Designing a minibinder for a bacterial integron-associated effector binding protein

The target is an integron-associated effector binding protein domain-containing protein from bacteria.

Target sequence: MELLIKPFISVGNMKFGTNRNSINNMMNSEFKAVFEKTLSGVEFVTDHYNDDGLMLGYFTKDFKLSYVILNDPSEAIFEGEDLLIKTYSECWDFMKQFDSNIEEEYVGFKSYKFGIAIYAPNGTDDPDCDIEAVTVGEVGYFNKA

Starting binder sequence: MLEFAKQYKSKRMREFLEKLADAVKRKHPDLSDEEVEERVYEMVNSPAFASWLHFQFEEEEEQ

Modelled complex:
């Protein structure tokens, strides 16, 4: 699925803040709902569209779309390029053109400017490794520590 | 040994979390074991990251 990332606004046709039932009706695809709590006790549900390469996240307090995780076979389009076909170093260099303040973490890096996190568990040790997933969050989803 | 990781049934997931702790310690060798654990805890406390871990480890274990 080719999905255009509009930071803080939408991923493809999925707008942040849209009700979960509306999103699932629009998708019209099979999914598995996984209800969880964070370690600190915050309740959330993630709808796993595994055939589409998507995980759609909602806090149960309001069931509004709060984060989207993209993996194969999705195409995560940012600034005209699919992030998921890049290696870690390619993605880092590309994102650095648009955000000079990207922050490397233990399993990838984050752009707080765009609300995008890149998951590449081996990236810091092997910059030629593949990206495993891209997460796009609503305003305020990613907080600096 | 991460105390909070003991709640996870998947051995592969517990081992992955221990590898994250090792990576934190290598990058920040001045941190205490408690500070290292706190950083891994904060990573797992993210709903999106927890969802990815579930996709990677818990769904595979359920098959």
């Amino acid at each position: 699925m080719e999905l255009l990332i509009k930071p803080f606004i939408s991923v493809g046709n999925m707008k942040f803040g849209t009700n979960r039932n509306s999103i699932n009706n629009m998708m019209n695809s099979e999914f598995k709902a996984v209800f969880e709590k964070t370690l600190s006790g915050v309740e959330f549900v993630t709808d796993h569209y595994n055939d589409d390469g998507l995980m759609l996240g909602y806090f149960t307090k309001d069931f509004k779309l709060s984060y989207v995780i993209l993996n194969d076979p999705s195409e995560a389009i940012f600034e005209g390029e699919d992030l998921l076909i890049k290696t870690y170093s390619e993605c880092w260099d590309f994102m650095k053109q648009f955000d000079s303040n990207i922050e490397e973490e233990y399993v990838g890096f984050k752009s707080y400017k765009f609300g995008i996190a890149i998951y590449a568990p081996n990236g810091t040790d092997d910059p030629d490794c593949d990206i495993e997933a891209v997460t796009v969050g609503e305003v305020g989803y990613f907080n600096k520590a | 040994m991460l105390e909070f990781a003991k709640q996870y049934k998947s051995k592969r997931m517990r081992e992955f979390l221990e590898k994250l702790a090792d990576a934190v310690k290598r990058k920040h060798p001045d941190l205490s074991d408690e500070e290292v654990e706190e950083r891994v805890y904060e990573m797992v406390n993210s709903p999106a990251f927890a969802s990815w871990l579930h996709f990677q480890f818990e769904e595979e274990e359920e098959q």

All structures and binding outcomes here are computed predictions, with nothing measured.

Q: Is the variant with F to R at position 57 predicted to be a better binder than the starting design?

A: No, predicted much worse. Neither side chain at this site in the binder's fourth helix steadily touches the target, yet binder M43 and V44 lose contact with target V107 and L39. The phenylalanine may support the binder's own fold, though that is an inference. The starting design remains the incumbent, the best so far.

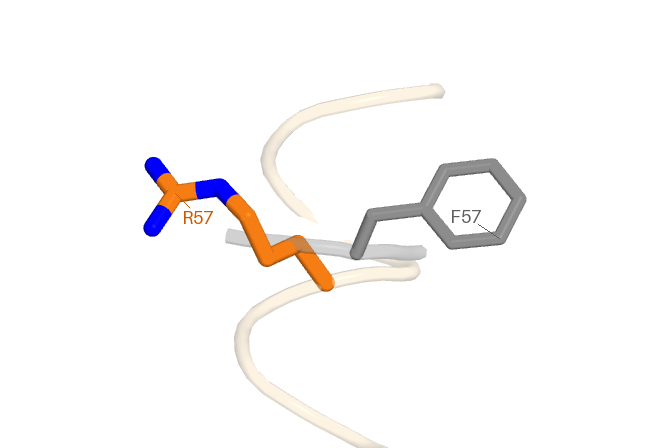
F to R at position 57, with no target residue near enough to draw; close-ups show old side chains in gray, new ones in orange and target residues in blue. Dashes in these pictures mark polar contacts in a single prediction; only those that persist from model to model count as bonds in the text.

Q: Should E to A at position 34 make the binder bind worse than the incumbent?

A: No, predicted binding is about the same. This third-helix position stays clear of the target with either residue. Binder E59 loses its hydrogen bond to target N50, apparently at little cost. The mutation is not kept.

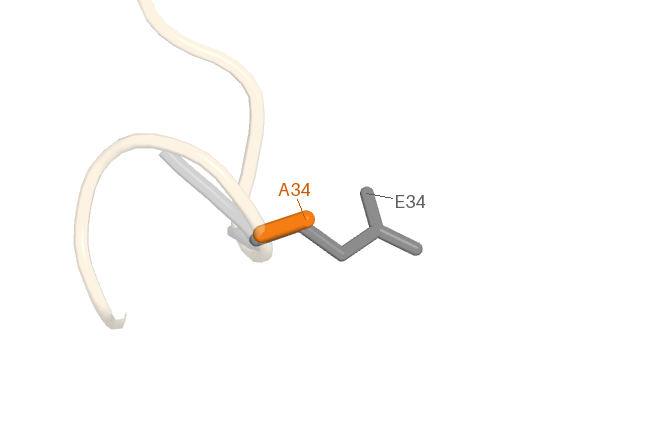
E to A at position 34, with no target residue nearby.

Q: Does F to H at position 4 hurt the binder's predicted binding?

A: Yes, it hurts. In the binder's first helix, F4 rests against target L39, a hydrophobic loop residue that histidine only grazes. The smaller, more polar ring is probably a poorer partner for leucine. The E59 bond to target N50 also goes, but the previous variant tolerated that. F4 stays.

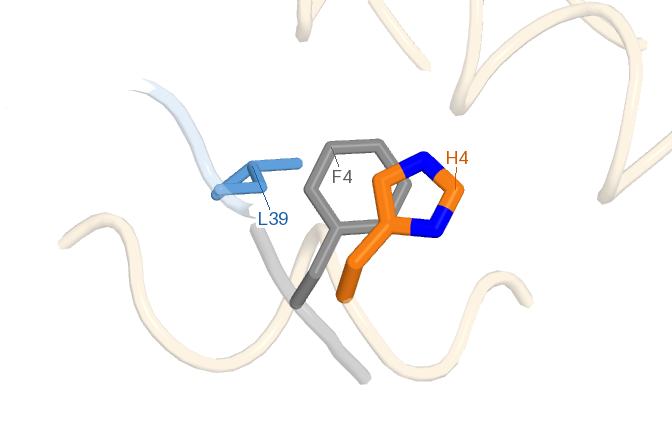
F to H at position 4, beside target L39.

Q: What is the verdict on A to I at position 48, F to E at position 55 and E to K at position 62 together: help, hindrance or neither?

A: A large predicted hindrance, and the binder can no longer be placed reliably. In the incumbent's fourth helix, A48 nestles against target Y67, I69 and Y141, and F55 against N50 and M55, while E62 in the tail has no steady partner. Isoleucine may crowd the alanine's site, and glutamate may suit the methionine poorly, but neither is tested alone. All three are dropped.

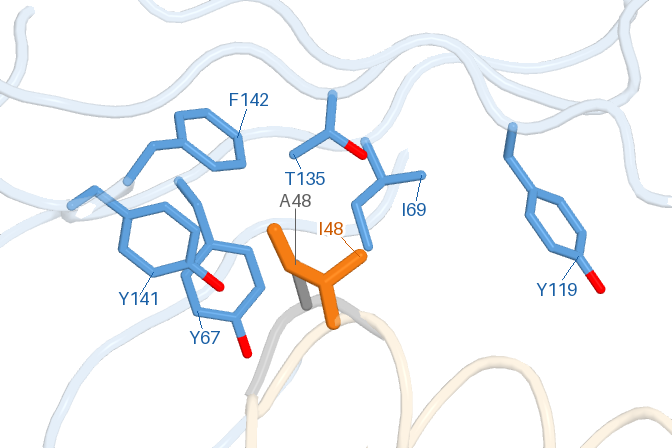
A to I at position 48, among target Y67, I69, Y119 and Y141.

Q: Is A to K at position 23 expected to leave the target bound more firmly than the incumbent does?

A: Yes, more firmly in the prediction. Alanine in the binder's second helix hardly reaches target Y106. Lysine lies along that tyrosine, hydrogen-bonds to T124 and to the backbones of Y106 and P121, and forms a salt bridge with D125. Its long stem and positive tip seem well matched to an aromatic ring with oxygen atoms nearby. This variant becomes the incumbent.

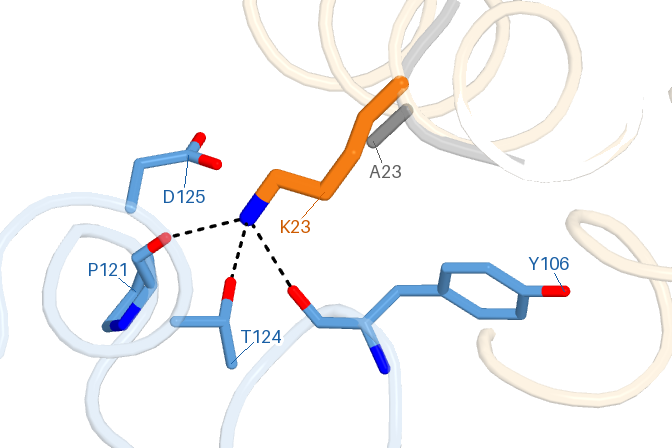
A to K at position 23, with target Y106, P121, T124 and D125.

Q: Is the variant with F to S at position 16, E to D at position 59 and E to Q at position 62 predicted to be the better binder?

A: No, predicted worse. In the incumbent, second-helix F16 leans on target P121, while in the tail E59 hydrogen-bonds to target H48 and N50, and E62 pairs with target K32. The replacements, shorter or uncharged, keep none of this, and binder L20 leaves target V107. Added contacts from binder W52 do not compensate. The blame cannot be divided, and none of the mutations is kept.

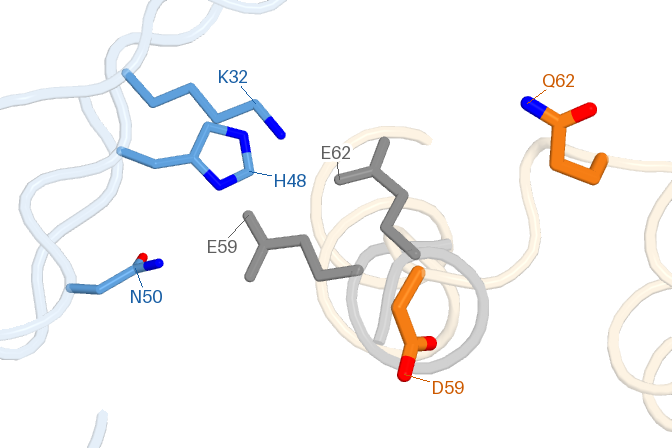
E to D at position 59 and E to Q at position 62, with target K32, H48 and N50.

Q: Would N to I at position 45 be expected to weaken binding relative to the incumbent?

A: Yes, predicted binding is far worse. At the end of the binder's third helix, N45 hydrogen-bonds to target S40 and the backbones of L39 and S40. Isoleucine touches L39 but has no amide to make those bonds, which probably leaves the loop's polar groups unsatisfied. Binder V44 and P47 also lose contact with target L39 and Y141, respectively. N45 stays.

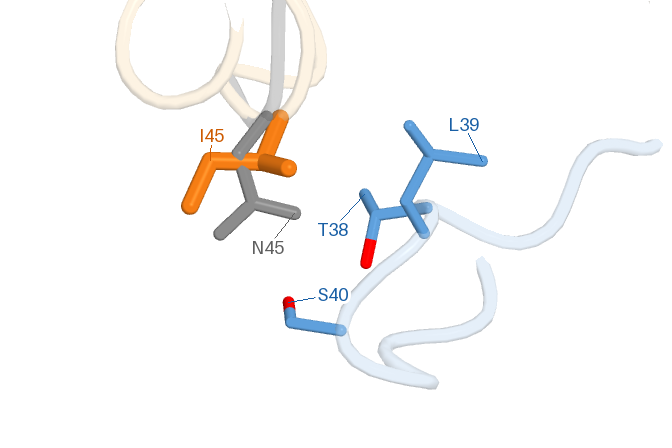
N to I at position 45, beside target T38, L39 and S40.

Q: Does K to R at position 27 harm predicted binding?

A: No, it is essentially unchanged. Both long, positive side chains reach from the binder's second helix to lie against target Y106. Arginine adds a hydrogen bond to the backbone of target E105, with no evident benefit. The incumbent keeps K27.

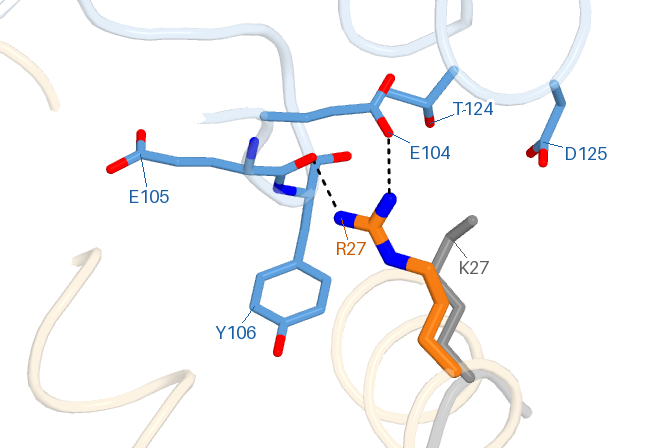
K to R at position 27, near target E105 and Y106.

Q: Is N to L at position 45 a help, a hindrance or neither?

A: A predicted hindrance, though milder than isoleucine. Leucine likewise trades the hydrogen bonds to the target's L39 and S40 loop for nonpolar contact with L39, and binder E62 loses its salt bridge to target K32. Since leucine resembles asparagine in shape, the amide seems to be what matters. The variant is set aside.

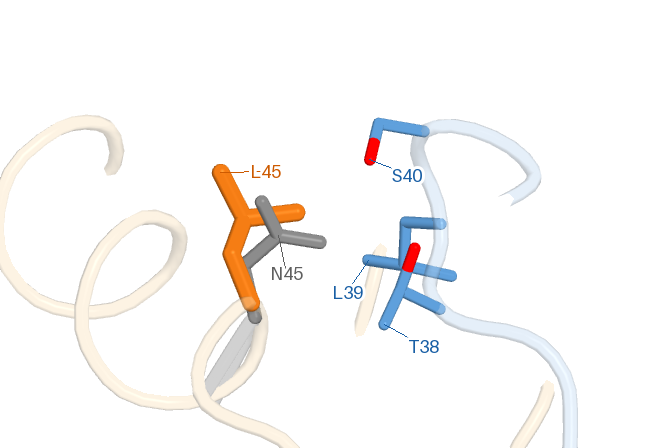
N to L at position 45, beside target T38, L39 and S40.

Q: Does F to T at position 16 give a firmer predicted hold on the target than the incumbent has?

A: No, a less firm one. Threonine cannot match the ring's contact with target P121, and binder L20 again leaves target V107, as in the serine variant. E62 also loses target K32. New bonds from binder K27 to target T124 and D125 do not make up the difference. This single mutation suggests that a large hydrophobic residue helps seat the second helix, and F16 stays.

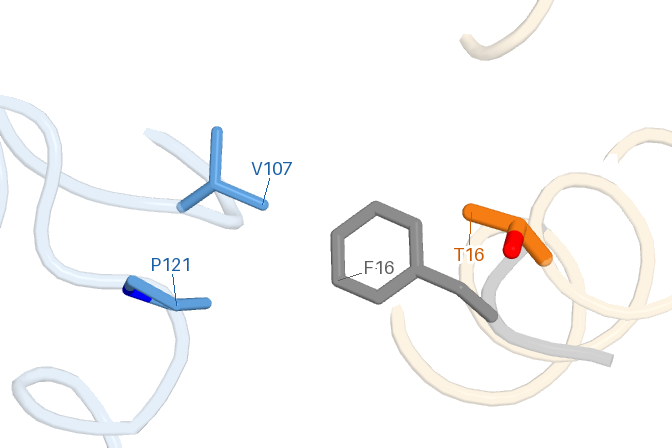
F to T at position 16, near target V107 and P121.

Q: Is the variant with S to I at position 51 predicted to bind better?

A: No, predicted far worse, with no dependable bound position. In the binder's fourth helix, S51 fits against target T46 and hydrogen-bonds to it and Y67, both strand residues. Isoleucine removes the hydroxyl and adds bulk, and either change could spoil the fit. The incumbent stands.

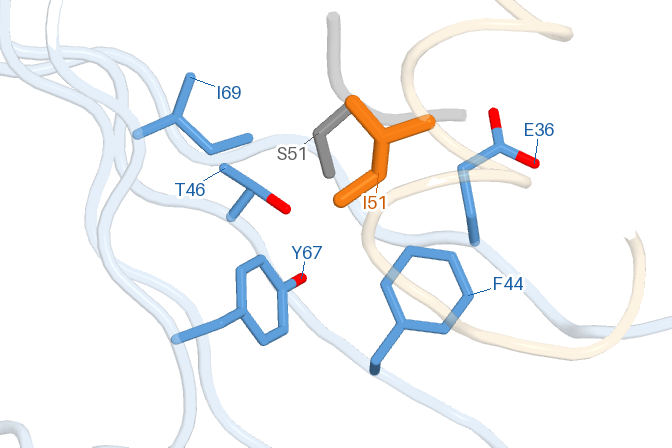
S to I at position 51, with target F44, T46, Y67 and I69.

Q: Should Y to D at position 41, A to S at position 48 and E to Q at position 62 together bind worse than the incumbent?

A: Yes, worse by prediction. Third-helix Y41 covers target L39 and hydrogen-bonds to its backbone, whereas aspartate scarcely reaches it. Q62 gives up the salt bridge to target K32. Serine at 48 retains alanine's contacts and adds hydrogen bonds to target Y119 and Y141, although binder S46 loses its own bond to Y141. Uncovering L39 is a plausible cause, but no mutation is isolated and none carries forward.

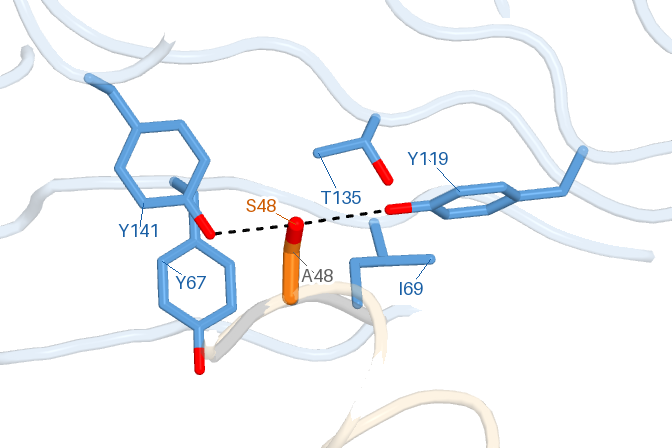
A to S at position 48, among target Y67, I69, Y119 and Y141.

Q: Do H to N at position 28, S to D at position 46 and F to H at position 55 hurt predicted binding?

A: No, together they help. In the binder's loops, N28 keeps the hydrogen bond to target Y106 without histidine's ring contact, and D46 keeps the one to target Y141. H55 still meets target M55 and now hydrogen-bonds to N50, so a polar ring may suit this mixed patch. Binder P47 loses its contact with Y141. The credit belongs to the set, which becomes the incumbent.

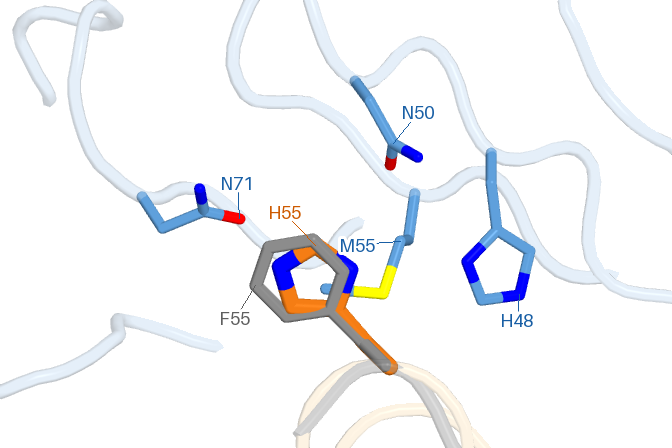
F to H at position 55, with target H48, N50, M55 and N71.

Q: What about F to W at position 4, L to Y at position 20 and N to F at position 28: help, hindrance or neither?

A: A major hindrance to predicted binding. W4 still meets target L39, and second-helix Y20 reaches target Y106 as well as V107, but F28 cannot hydrogen-bond to Y106 and only brushes it. Despite some gains elsewhere, binder F16 leaves target P121, V44 leaves L39, and Y41 loses its bond to the L39 backbone. The larger rings may displace their neighbours, with individual effects unknown. All are discarded.

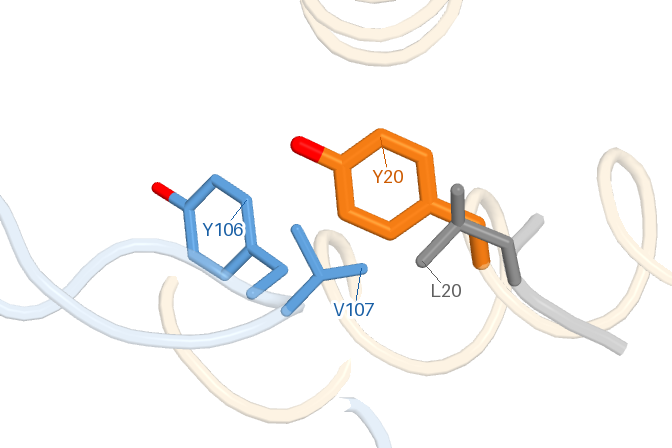
L to Y at position 20, beside target Y106 and V107.

Q: Are L to M at position 20, K to E at position 23 and N to S at position 28 expected to hold the target more firmly?

A: No, less firmly in the model. M20 preserves the contact with target V107, and S28 the hydrogen bond to target Y106. E23 loses lysine's whole network and puts a negative charge near target D125. That reversal is the likeliest cause, though it is not tested alone, and a new bond from binder K27 to target T124 does not offset the loss. The incumbent is unchanged.

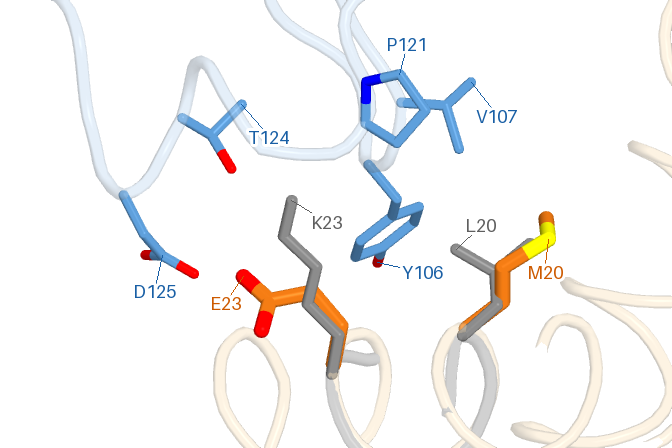
K to E at position 23 and L to M at position 20, with target Y106, V107, P121, T124 and D125.

Q: Is the variant with E to D at position 60 predicted to be the better binder?

A: No, predicted comparable. Neither acidic residue in the binder's tail has a lasting target partner, so shortening the side chain appears to matter little. E60 stays.

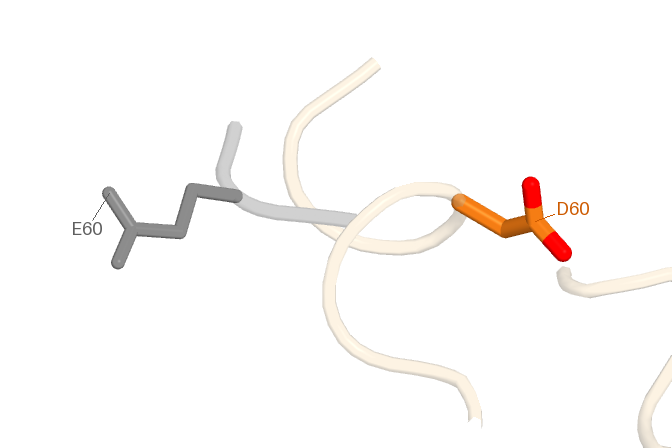
E to D at position 60, with the old binder overlaid on the new pose and no target residue nearby.

Q: Should F to R at position 57, made on the present incumbent, bind worse than it?

A: Yes, far worse again in the prediction. Position 57 still makes no steady target contact. Binder F16 and L20 lose target P121 and V107, while W52 gains target A133 and E58 pairs with target K32. Direct contacts at 57 cannot explain the drop, but its recurrence supports a structural role for phenylalanine. The mutation is rejected.

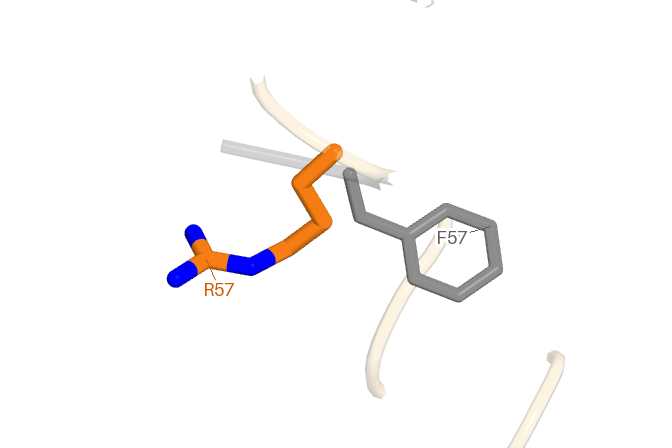
F to R at position 57, with no target residue close enough to show.

The best design overall carries A to K at position 23, H to N at position 28, S to D at position 46 and F to H at position 55. It is predicted to bind far better than the start, with a confidently modelled interface.

Final binder sequence: MLEFAKQYKSKRMREFLEKLADKVKRKNPDLSDEEVEERVYEMVNDPAFASWLHHQFEEEEEQ

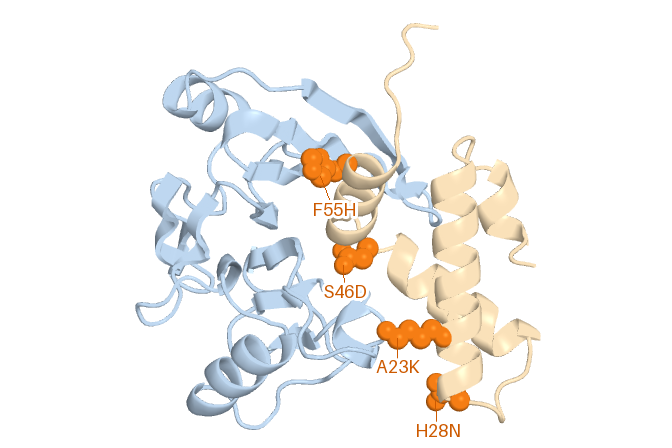
The final complex, with the target in pale blue, the binder in pale orange and side chains that differ from the start as orange spheres.

Q: What does this target want from a binder?

A: Around target Y106, P121 and D125, the predictions favor a long, positive residue at binder position 23, hydrophobic F16 and L20, and a hydrogen-bonding residue at 28. Lysine and arginine serve equally at 27. At the target's L39 and S40 loop, they favor aromatic cover from binder F4 and Y41, together with the amide of N45.

Against the target's strands, the favored design keeps small residues at 48 and 51, with a hydroxyl at 51, alongside P47, F49 and W52, which are never varied. Binder D46 and H55 supply hydrogen bonds to target Y141 and N50, though their benefit is seen only jointly with N28.

The predictions argue against hydrophobic replacements at 45 or 51, small polar residues at 16, histidine at 4 and arginine in place of F57. Less certainly, because these come in combinations, they also disfavor negative charge at 23, 41 or 55 and added bulk at 48 or around 20 and 28.